This study follows a nanobody modelled against an antibiotic biosynthesis monooxygenase from a Chloroflexota bacterium.

Target sequence: MYAQVSSITLQPGKVDEWLAITRDAILPAAQERPGFVSALILVDREKHTGIGISIWETEADVDAVASSGFYQEQVAKVAGCLVGTAERQVLEVAIQVRR

Starting nanobody: QVQLQESGGGLVQAGGSLRLSCAASERTSSIISMGWFRQGPGKEREFAAAIFLSSGYAYYADSVKGRFTISRDNDKNTVYLQMNSLKPDDTAVYYCAAMSPGNSKFGPGTEAWGYWGQGTQVTVSS

Predicted structure:
């Protein structure tokens, strides 16, 4: 499994709007893509920063998220909430534990 | 290597309209989005509008929303910016830009855009 990690800085007062767009538009669209497994949306409300983590079955599945333009289109949906750019990286899920 | 060529700039009176065009070279397989930035006198280059070439999803800076419309013609590898209700504050050099999927930074900031045109001047007189 592979993780896409998207890191952002948010404008003050835009955290809840970012979360709403993510819940109502971005995550539903991501769930329709081949290989989607799960997602975590992390926020630091004091620093106005966010991290979106999505888990994908294969490296090909997560690479297609960016090569298709899908990731960039989702970033565009929240562009009004951002300071600067979103930063994307892909990592292998080496260890995962669930209770 | 992608080359971008803007056209359609010029002088127009306030309240008028202009349509800008940006043609990309035949190597468009590495481009997912095209858009427009502008730089007014004494100002920094700022995002105006962009469109995703495959989906047609378009988005705009608040300062131009409702007045500017971006569109695409994928057969010609060209995007257009229709600028209506022009104001003197819209006076700027307008730059076409293109985004590839290989960049690690994305969004309306200039760092997300890897290809740039030479710019075309738009002047709005009162």
């Amino acid at each position: 499994m592979y993780a896409q990690v998207s890191s952002i800085t948010l404008q003050p007062g835009k955290v809840d709007e970012w979360l709403a767009i993510t819940r109502d538009a971005i995550l539903p669209a991501a769930q329709e893509r081949p290989g989607f497994v799960s997602a975590l949306i992390l926020v630091d409300r004091e620093k106005h920063t966010g991290i979106g983590i999505s888990i994908w079955e294969t490296e090909a599945d997560v690479d297609a998220v960016a090569s298709s333009g899908f990731y960039q289109e989702q970033v565009a949906k929240v562009a009004g909430c951002l300071v600067g750019t979103a930063e994307r990286q892909v990592l292998e899920v080496a260890i995962q534990v669930r209770r | 290597q992608v080359q971008l060529q803007e056209s359609g700039g010029g002088l127009v009176q306030a309240g008028g309209s202009l349509r800008l065009s940006c043609a990309a070279s035949e190597r468009t397989s590495s481009i997912i989005s095209m858009g427009w930035f502008r730089q007014g006198p004494g100002k920094e280059r700022e995002f105006a509008a962009a469109i995703f070439l495959s989906s047609g999803y378009a988005y705009y800076a608040d300062s131009v929303k409702g007045r500017f419309t971006i569109s695409r013609d994928n057969d010609k590898n060209t995007v257009y910016l229709q600028m209506n209700s022009l104001k003197p504050d819209d006076t700027a050099v307008y730059y076409c830009a293109a985004m590839s999927p290989g960049n690690s930074k994305f969004g309306p900031g200039t760092e997300a855009w890897g290809y740039w045109g030479q710019g075309t001047q738009v002047t709005v007189s009162s």

The binder's three CDR loops sit on a target helix spanning Ala66 to Ala79, and on the nearby stretch from Thr85 to Arg88. From CDR1, Ile32 packs on the target's Gly69 and Gln72. From CDR2, Phe52 covers Gln72, Glu73 and Ala76, Ser55 hydrogen-bonds to Glu73, and Tyr57 and Tyr59 lie further along the helix. From CDR3, Met99 and Pro101 meet Gln72 and Ser67, Lys105 rests on Thr85 and Glu87, and Phe106 packs on Tyr71, Gln72 and Arg88. The backbones of Ser104 and Phe106 hydrogen-bond to those of Arg88 and Ala86. Pro108 touches Ala79.

Both the structures and the verdicts on binding here are computed from predicted complexes, not measured.

### Candidate 1: positions 108 and 114

What happens when two CDR3 mutations, Pro108 to Val and Gly114 to Asp, enter the starting design together?

The pair is superior by the score and becomes the best design so far. The contacts don't explain why: Val108 only grazes the target's Ala79 and Gly84, where Pro108 packed on Ala79, and Asp114, like Gly114, has no steady partner. Tyr59 also loses Ala79, and Lys105 loses Thr85.

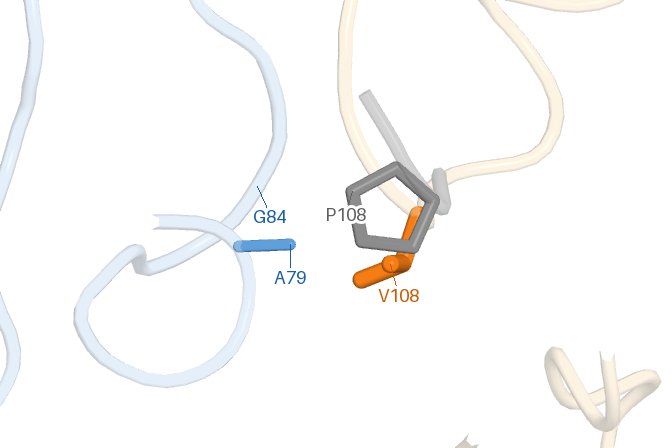
Pro108 to Val, with the old side chain gray, the new one orange and the target's Ala79 and Gly84 blue. Only one of the repeated predictions is pictured each time, with dashes for its possible hydrogen bonds; some don't hold up in repeat predictions, and the text doesn't count them.

### Candidate 2: positions 52, 59 and 99

Can CDR2 take Phe52 to Met and Tyr59 to Asp while CDR3 takes Met99 to Ser?

This candidate is predicted to bind far more weakly, so the best design so far stands. Phe52 had covered Gln72, Glu73 and Ala76, Tyr59 had packed on Ala76, and Met99 on Gln72. Now the model finds no binding pose it can trust. Losing two aromatic rings and a long greasy chain probably costs packing on the helix, though the three mutations can't be separated.

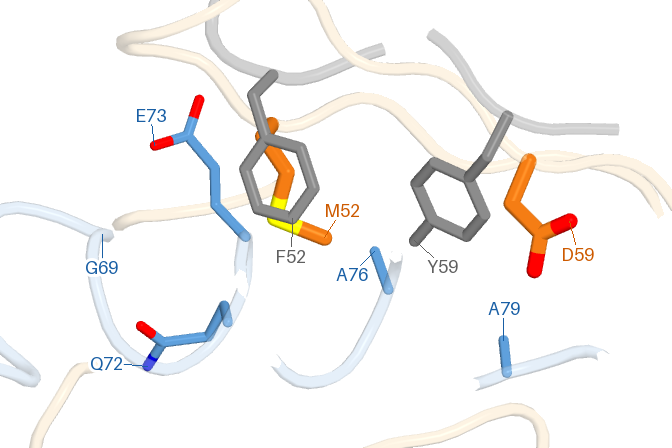
Phe52 to Met and Tyr59 to Asp, near the target's Gln72, Glu73 and Ala76.

### Candidate 3: positions 99, 101 and 105

How does CDR3 fare with Met99 to Ala, Pro101 to Gly and Lys105 to Leu?

It is inferior by the score, and is set aside. Ala99 no longer reaches Gln72, and Gly101 trades Pro101's packing on Ser67 for a light touch on Ala66 and Gln72. Leu105 still packs on Glu87, but Ser104 loses its hydrogen bond to that residue. The smaller side chains at 99 and 101 likely leave part of the helix uncovered.

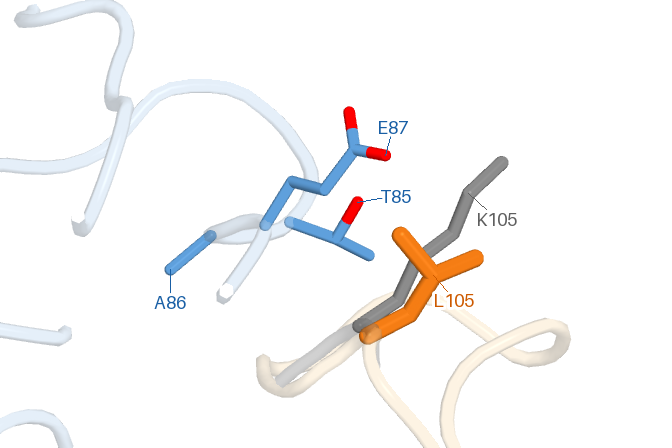
Lys105 to Leu, beside the target's Thr85, Ala86 and Glu87.

### Candidate 4: positions 52, 104 and 105

Would a charge in CDR2, Phe52 to Lys, work alongside Ser104 to Tyr and Lys105 to Thr in CDR3?

The trio is expected to be a much weaker binder than the best design so far, which is kept. The earlier Phe52 packed on Gln72, Glu73 and Ala76, Ser104 hydrogen-bonded to Glu87 and, through its backbone, to Arg88, and Lys105 packed on Glu87. None of this survives in a reliable pose. A charged chain may be a poor substitute for a greasy ring at 52, but the CDR3 mutations could share the blame.

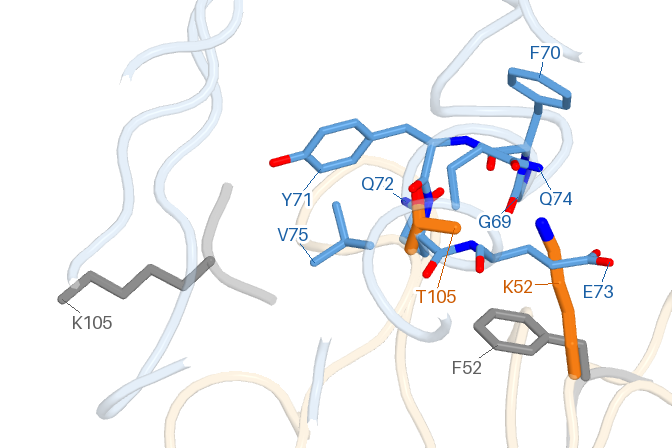
Phe52 to Lys and Lys105 to Thr, laid onto the earlier pose near the target's Gln72 and Glu73.

### Candidate 5: positions 105, 106 and 109

What if CDR3 carries Lys105 to Asn, Phe106 to Gln and Gly109 to Leu?

By the score it is far inferior, and nothing is carried forward. The binder shifts on the target, and none of the three new residues keeps a steady contact. Gone are Lys105's packing on Glu87, Phe106's on Tyr71 and Gln72, and its backbone bond to Ala86; Ser104 loses its bonds to Glu87 and Arg88 too. Replacing the aromatic Phe106 with a polar chain may loosen this loop, but the other two mutations may contribute.

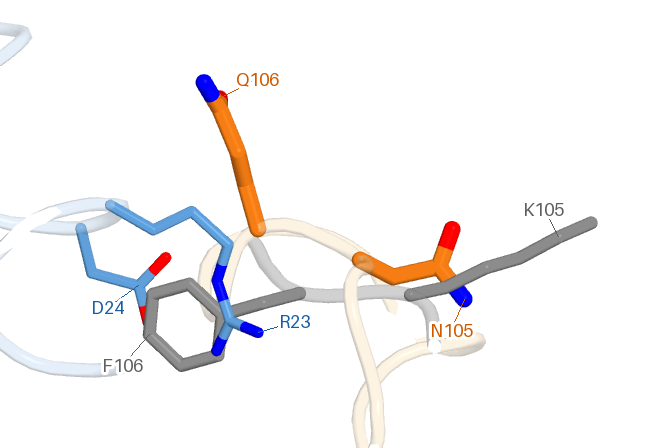
Phe106 to Gln and Lys105 to Asn, with the old binder laid onto the new pose near the target's Arg23 and Asp24.

### Candidate 6: positions 32, 57 and 105

Does the interface tolerate one mutation in each loop: Ile32 to Ser, Tyr57 to Phe and Lys105 to Leu?

Far weaker binding is predicted, and the best design so far remains in place. Ile32 had packed on Gly69 and Gln72, Tyr57 on Glu73 and Lys77, and Lys105 on Glu87; the new complex has no dependable pose. Serine offers less greasy surface than isoleucine, a plausible part of the loss that can't be isolated here.

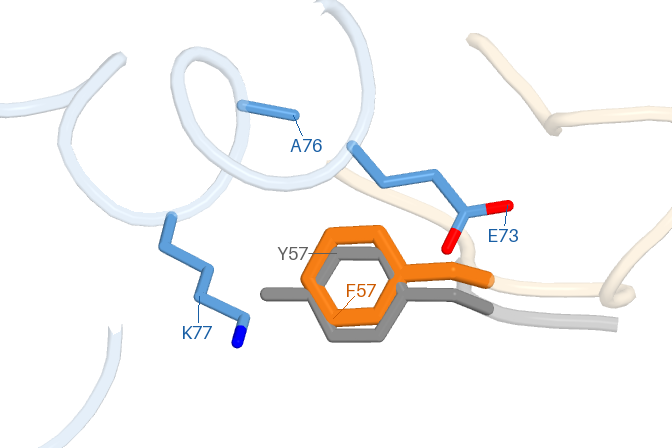
Tyr57 to Phe, near the target's Glu73, Ala76 and Lys77.

### Candidate 7: positions 52 and 57

Can CDR2 give up two rings at once, with Phe52 to Thr and Tyr57 to Gln?

The candidate is expected to be a weaker binder, so it isn't adopted. Thr52 keeps only Glu73 of Phe52's three partners, while Gln57 exchanges Glu73 for Ala76 and stays on Lys77. There are gains elsewhere: Ser54 hydrogen-bonds to Glu73, Tyr59 packs on Ala79 and Lys105 on Thr85. These probably don't make up for the lost aromatic surface.

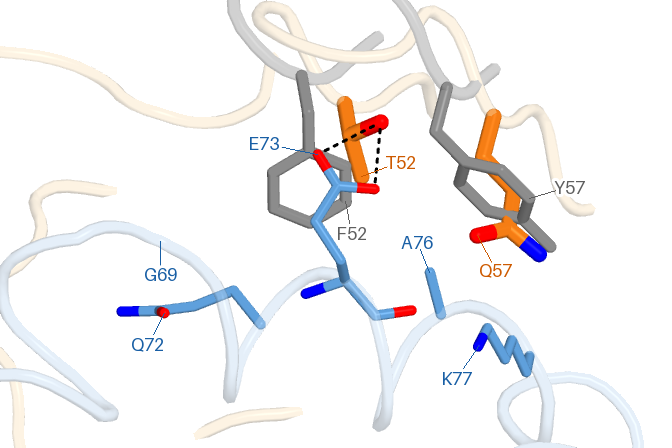
Phe52 to Thr and Tyr57 to Gln, beside the target's Gln72, Glu73, Ala76 and Lys77.

### Candidate 8: positions 52 and 105

Is histidine, a smaller and more polar ring, acceptable in Phe52 to His when joined by Lys105 to Leu?

It is far inferior by the score, leaving the best design so far unchanged. Phe52's packing on Gln72, Glu73 and Ala76 and Lys105's on Glu87 give way to an uncertain pose. Histidine's polarity may suit this spot less well than phenylalanine, although Leu105 comes along with it.

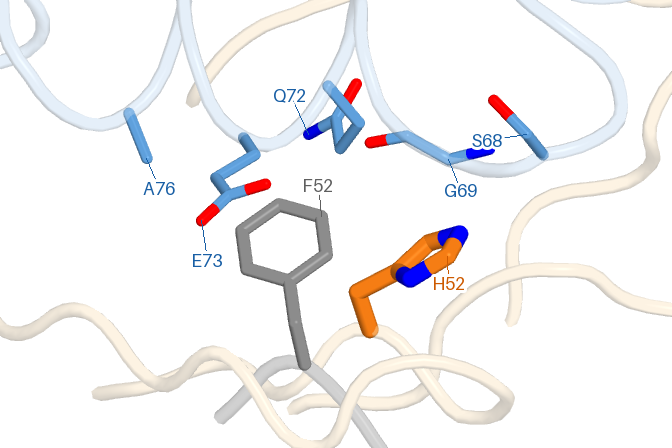
Phe52 to His, near the target's Gln72, Glu73 and Ala76.

### Candidate 9: positions 101, 104 and 106

How does CDR3 respond to Pro101 to Leu, Ser104 to Asp and Phe106 to Lys?

The prediction is much weaker binding, and the mutations are dropped. Pro101 had packed on Ser67, Ser104 had bonded to Glu87 and Arg88, and Phe106 had packed on Tyr71 and Gln72; no confident arrangement replaces them. Asp104 would put a negative charge where the loop meets the negative Glu87, a likely source of repulsion, but not one shown to act alone.

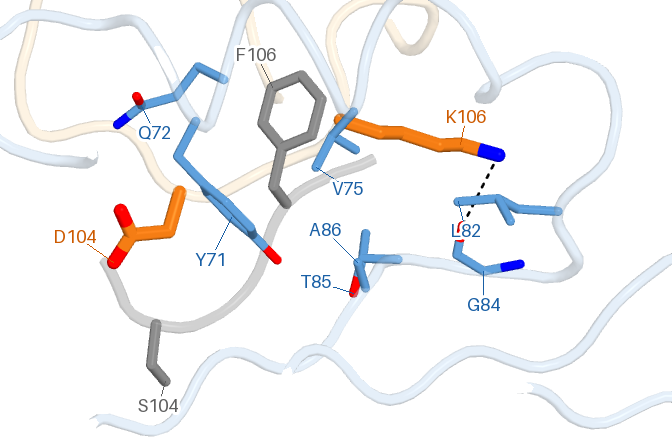
Phe106 to Lys and Ser104 to Asp, near the target's Tyr71, Gln72 and Ala86.

### Candidate 10: positions 32, 104 and 106

What do three smaller or subtler mutations do: Ile32 to Val in CDR1, with Ser104 to Thr and Phe106 to Thr in CDR3?

This candidate is predicted to bind far more tightly, and it becomes the best design so far. Val32 still packs on Gly69 and Gln72. Thr104 retains the hydrogen bond to Glu87 and the backbone bond to Arg88. Thr106 keeps Tyr71, Gln72 and the backbone bond to Ala86, and adds Val75. Compact side chains seem able to hold this site together, but the gain belongs to the trio.

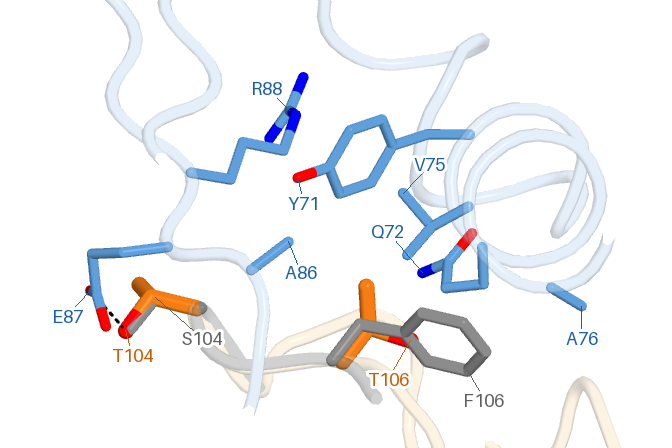
Phe106 to Thr and Ser104 to Thr, near the target's Tyr71, Gln72, Val75, Glu87 and Arg88.

### Candidate 11: positions 52, 55 and 105

Can CDR2 accept Phe52 to Gln and Ser55 to Arg, with Lys105 to Arg in CDR3?

No: it is expected to be a far weaker binder, and the best design so far holds. Phe52's packing and Ser55's hydrogen bond to Glu73 are lost with the confident pose, as is Lys105's light contact with Thr85, Ala86 and Glu87. Glutamine lacks the greasy ring of phenylalanine, which may matter here, but Arg55 and Arg105 are also untested alone.

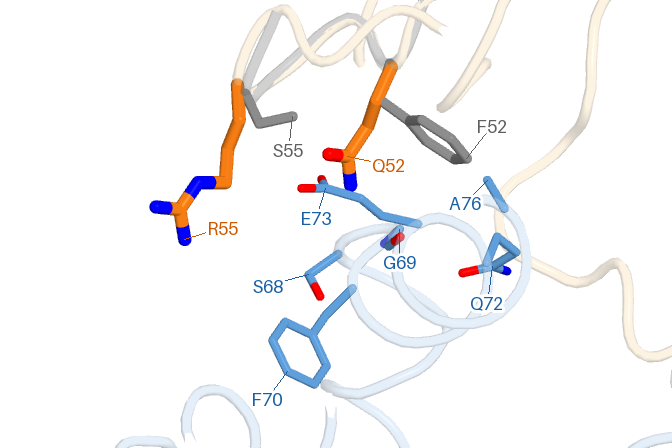
Phe52 to Gln and Ser55 to Arg, laid onto the earlier pose near the target's Gln72, Glu73 and Ala76.

### Candidate 12: positions 59, 101 and 109

What follows from Tyr59 to Asp in CDR2, plus Pro101 to Ala and Gly109 to Val in CDR3?

The score places it below the best design so far: inferior, and not carried forward. Asp59 merely brushes Ala76, where Tyr59 packed. Ala101 keeps Ser67, Val109 packs on Gly84 instead of grazing Thr85, and Val108 gains Ala79. The short, charged Asp59 probably covers the helix less well than tyrosine, outweighing those gains.

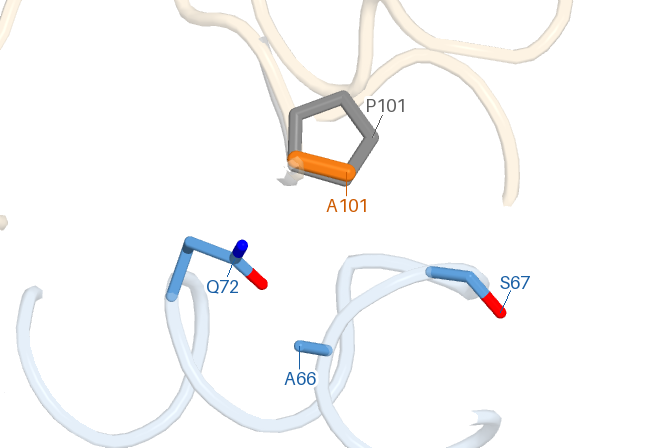
Pro101 to Ala, near the target's Ala66, Ser67 and Gln72.

### Candidate 13: positions 57, 106 and 112

Will the interface keep its quality with Tyr57 to His in CDR2, and Thr106 to Ile and Ala112 to Ser in CDR3?

Much weaker binding is predicted, so these mutations go no further. Yet most contacts remain. His57 packs on Glu73 and hydrogen-bonds to it, though it loses Lys77; Ile106 keeps all of Thr106's partners; Ser112 still grazes Thr85; and Thr104 gains packing on Arg88. The contacts don't account for so large a drop.

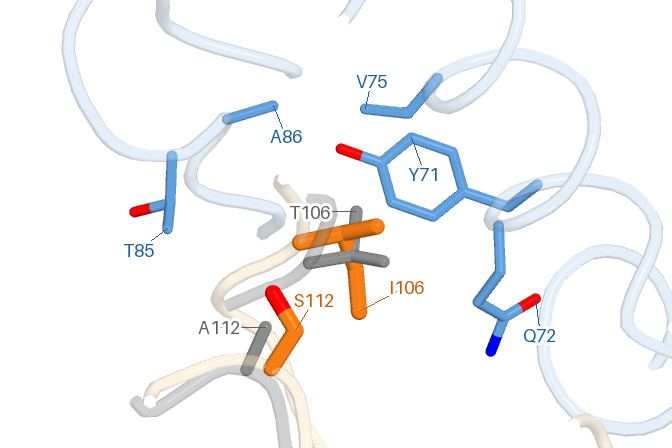
Thr106 to Ile and Ala112 to Ser, near the target's Tyr71, Gln72, Val75 and Thr85.

### Candidate 14: positions 59 and 111

Is a long, positive side chain workable in Tyr59 to Arg, paired with Glu111 to Asn in CDR3?

It proves far inferior by the score, and the best design so far is retained. Arg59 still packs on Ala76, while Asn111 only skims Thr85, where Glu111 packed. That small loss hardly explains the size of the fall; swapping an aromatic ring for a charge beside an alanine may add to it.

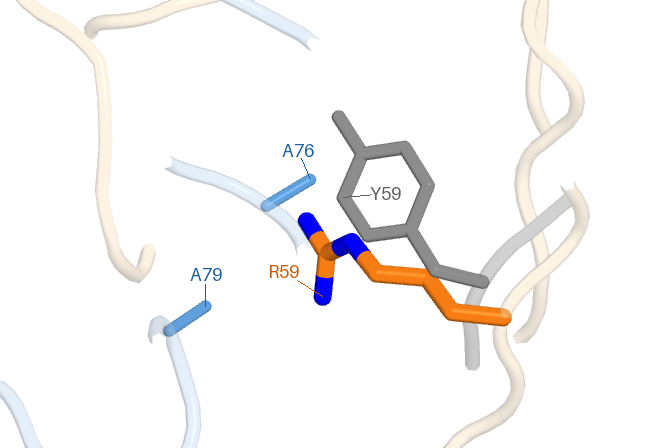
Tyr59 to Arg, near the target's Ala76 and Ala79.

### Candidate 15: positions 32, 104 and 106

How sensitive are the recently changed positions to Val32 to Leu, Thr104 to Asn and Thr106 to Ser?

The new trio is expected to be a far weaker binder, so Val32, Thr104 and Thr106 stay. Their packing on Gly69, Gln72, Tyr71 and Val75, and their bonds to Glu87, Arg88 and Ala86, no longer appear in a trustworthy pose. Serine lacks threonine's methyl group, which may weaken packing at 106, but the other mutations may matter as much.

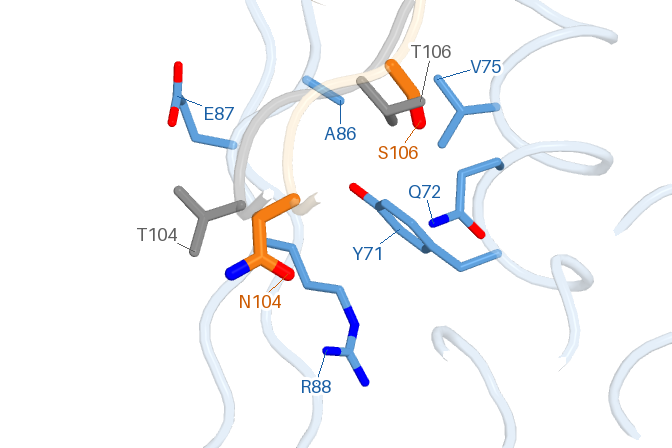
Thr106 to Ser and Thr104 to Asn, near the target's Tyr71, Val75, Glu87 and Arg88.

### Candidate 16: positions 32 and 52

Can greasy side chains stand in for one another in Val32 to Ile and Phe52 to Val?

The prediction is for far weaker binding, and neither mutation is kept. Ile32 reaches more of the target, adding Ser67 and Ser68, while Ser54 hydrogen-bonds to the backbone of Ser68 and Tyr57 packs on Ala76. But Val52 gives up Gln72 and Ala76, gaining only Gly69, and Thr106 loses Gln72. The smaller, non-aromatic Val52 likely covers less of the helix than Phe52 does.

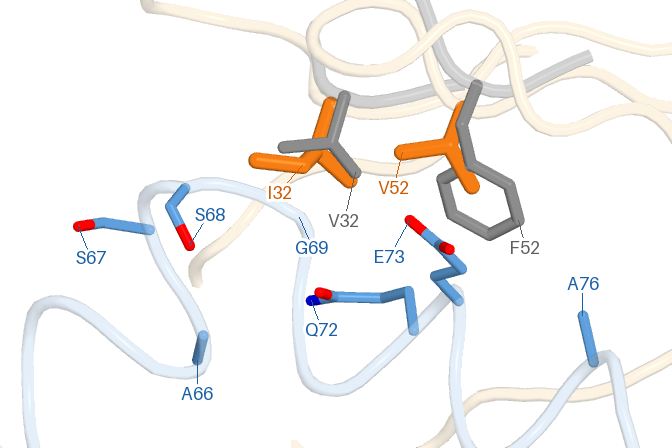
Val32 to Ile and Phe52 to Val, near the target's Ser67, Gly69, Gln72, Glu73 and Ala76.

### The overall best and its lessons

The overall best is the design from candidate 10, which also carries Val108 and Asp114 from candidate 1. It is far superior to the start by the score, with a confident predicted interface.

Final nanobody: QVQLQESGGGLVQAGGSLRLSCAASERTSSIVSMGWFRQGPGKEREFAAAIFLSSGYAYYADSVKGRFTISRDNDKNTVYLQMNSLKPDDTAVYYCAAMSPGNTKTGVGTEAWDYWGQGTQVTVSS

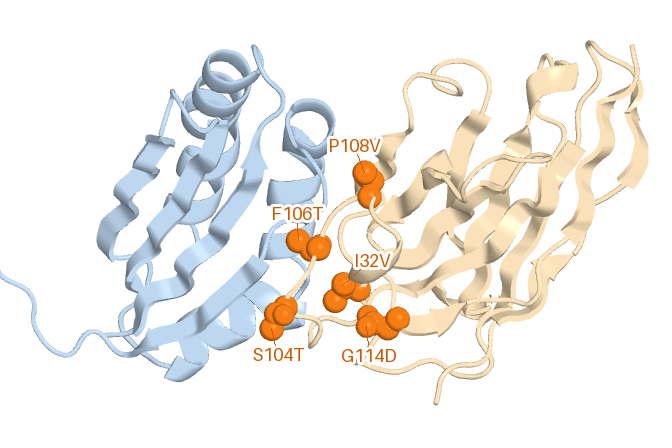
The whole final complex, with the target pale blue, the binder pale orange and the side chains that differ from the start as orange spheres.

What does this target want from a binder? The predictions favor a greasy, aromatic centre on the helix. Phe52 covers Gln72, Glu73 and Ala76, and every replacement tried, whether polar, charged or aliphatic, sits in a losing candidate. Tyr57 and Tyr59 also look worth keeping: no substitute at either wins. Since all these mutations came in company, each position's own share stays uncertain.

At 32, a compact greasy valine is favored on Gly69 and Gln72; extra contacts from isoleucine didn't rescue its candidate. At 104 and 106, threonine belongs to the winning combination, supporting the links to Glu87, Arg88 and Ala86 and the packing on Tyr71, Gln72 and Val75. Larger, charged or amide side chains tried there fare badly, again alongside other mutations.

Keeping Met99 on Gln72, Pro101 on Ser67, Ser55 bonded to Glu73 and Lys105 near Glu87 is the cautious choice, as no mutation tried at these positions appears in a winner. Avoid stripping aromatic cover from the helix or changing several anchors at once, and don't judge by contacts alone: candidate 13 keeps most of them and still falls far behind.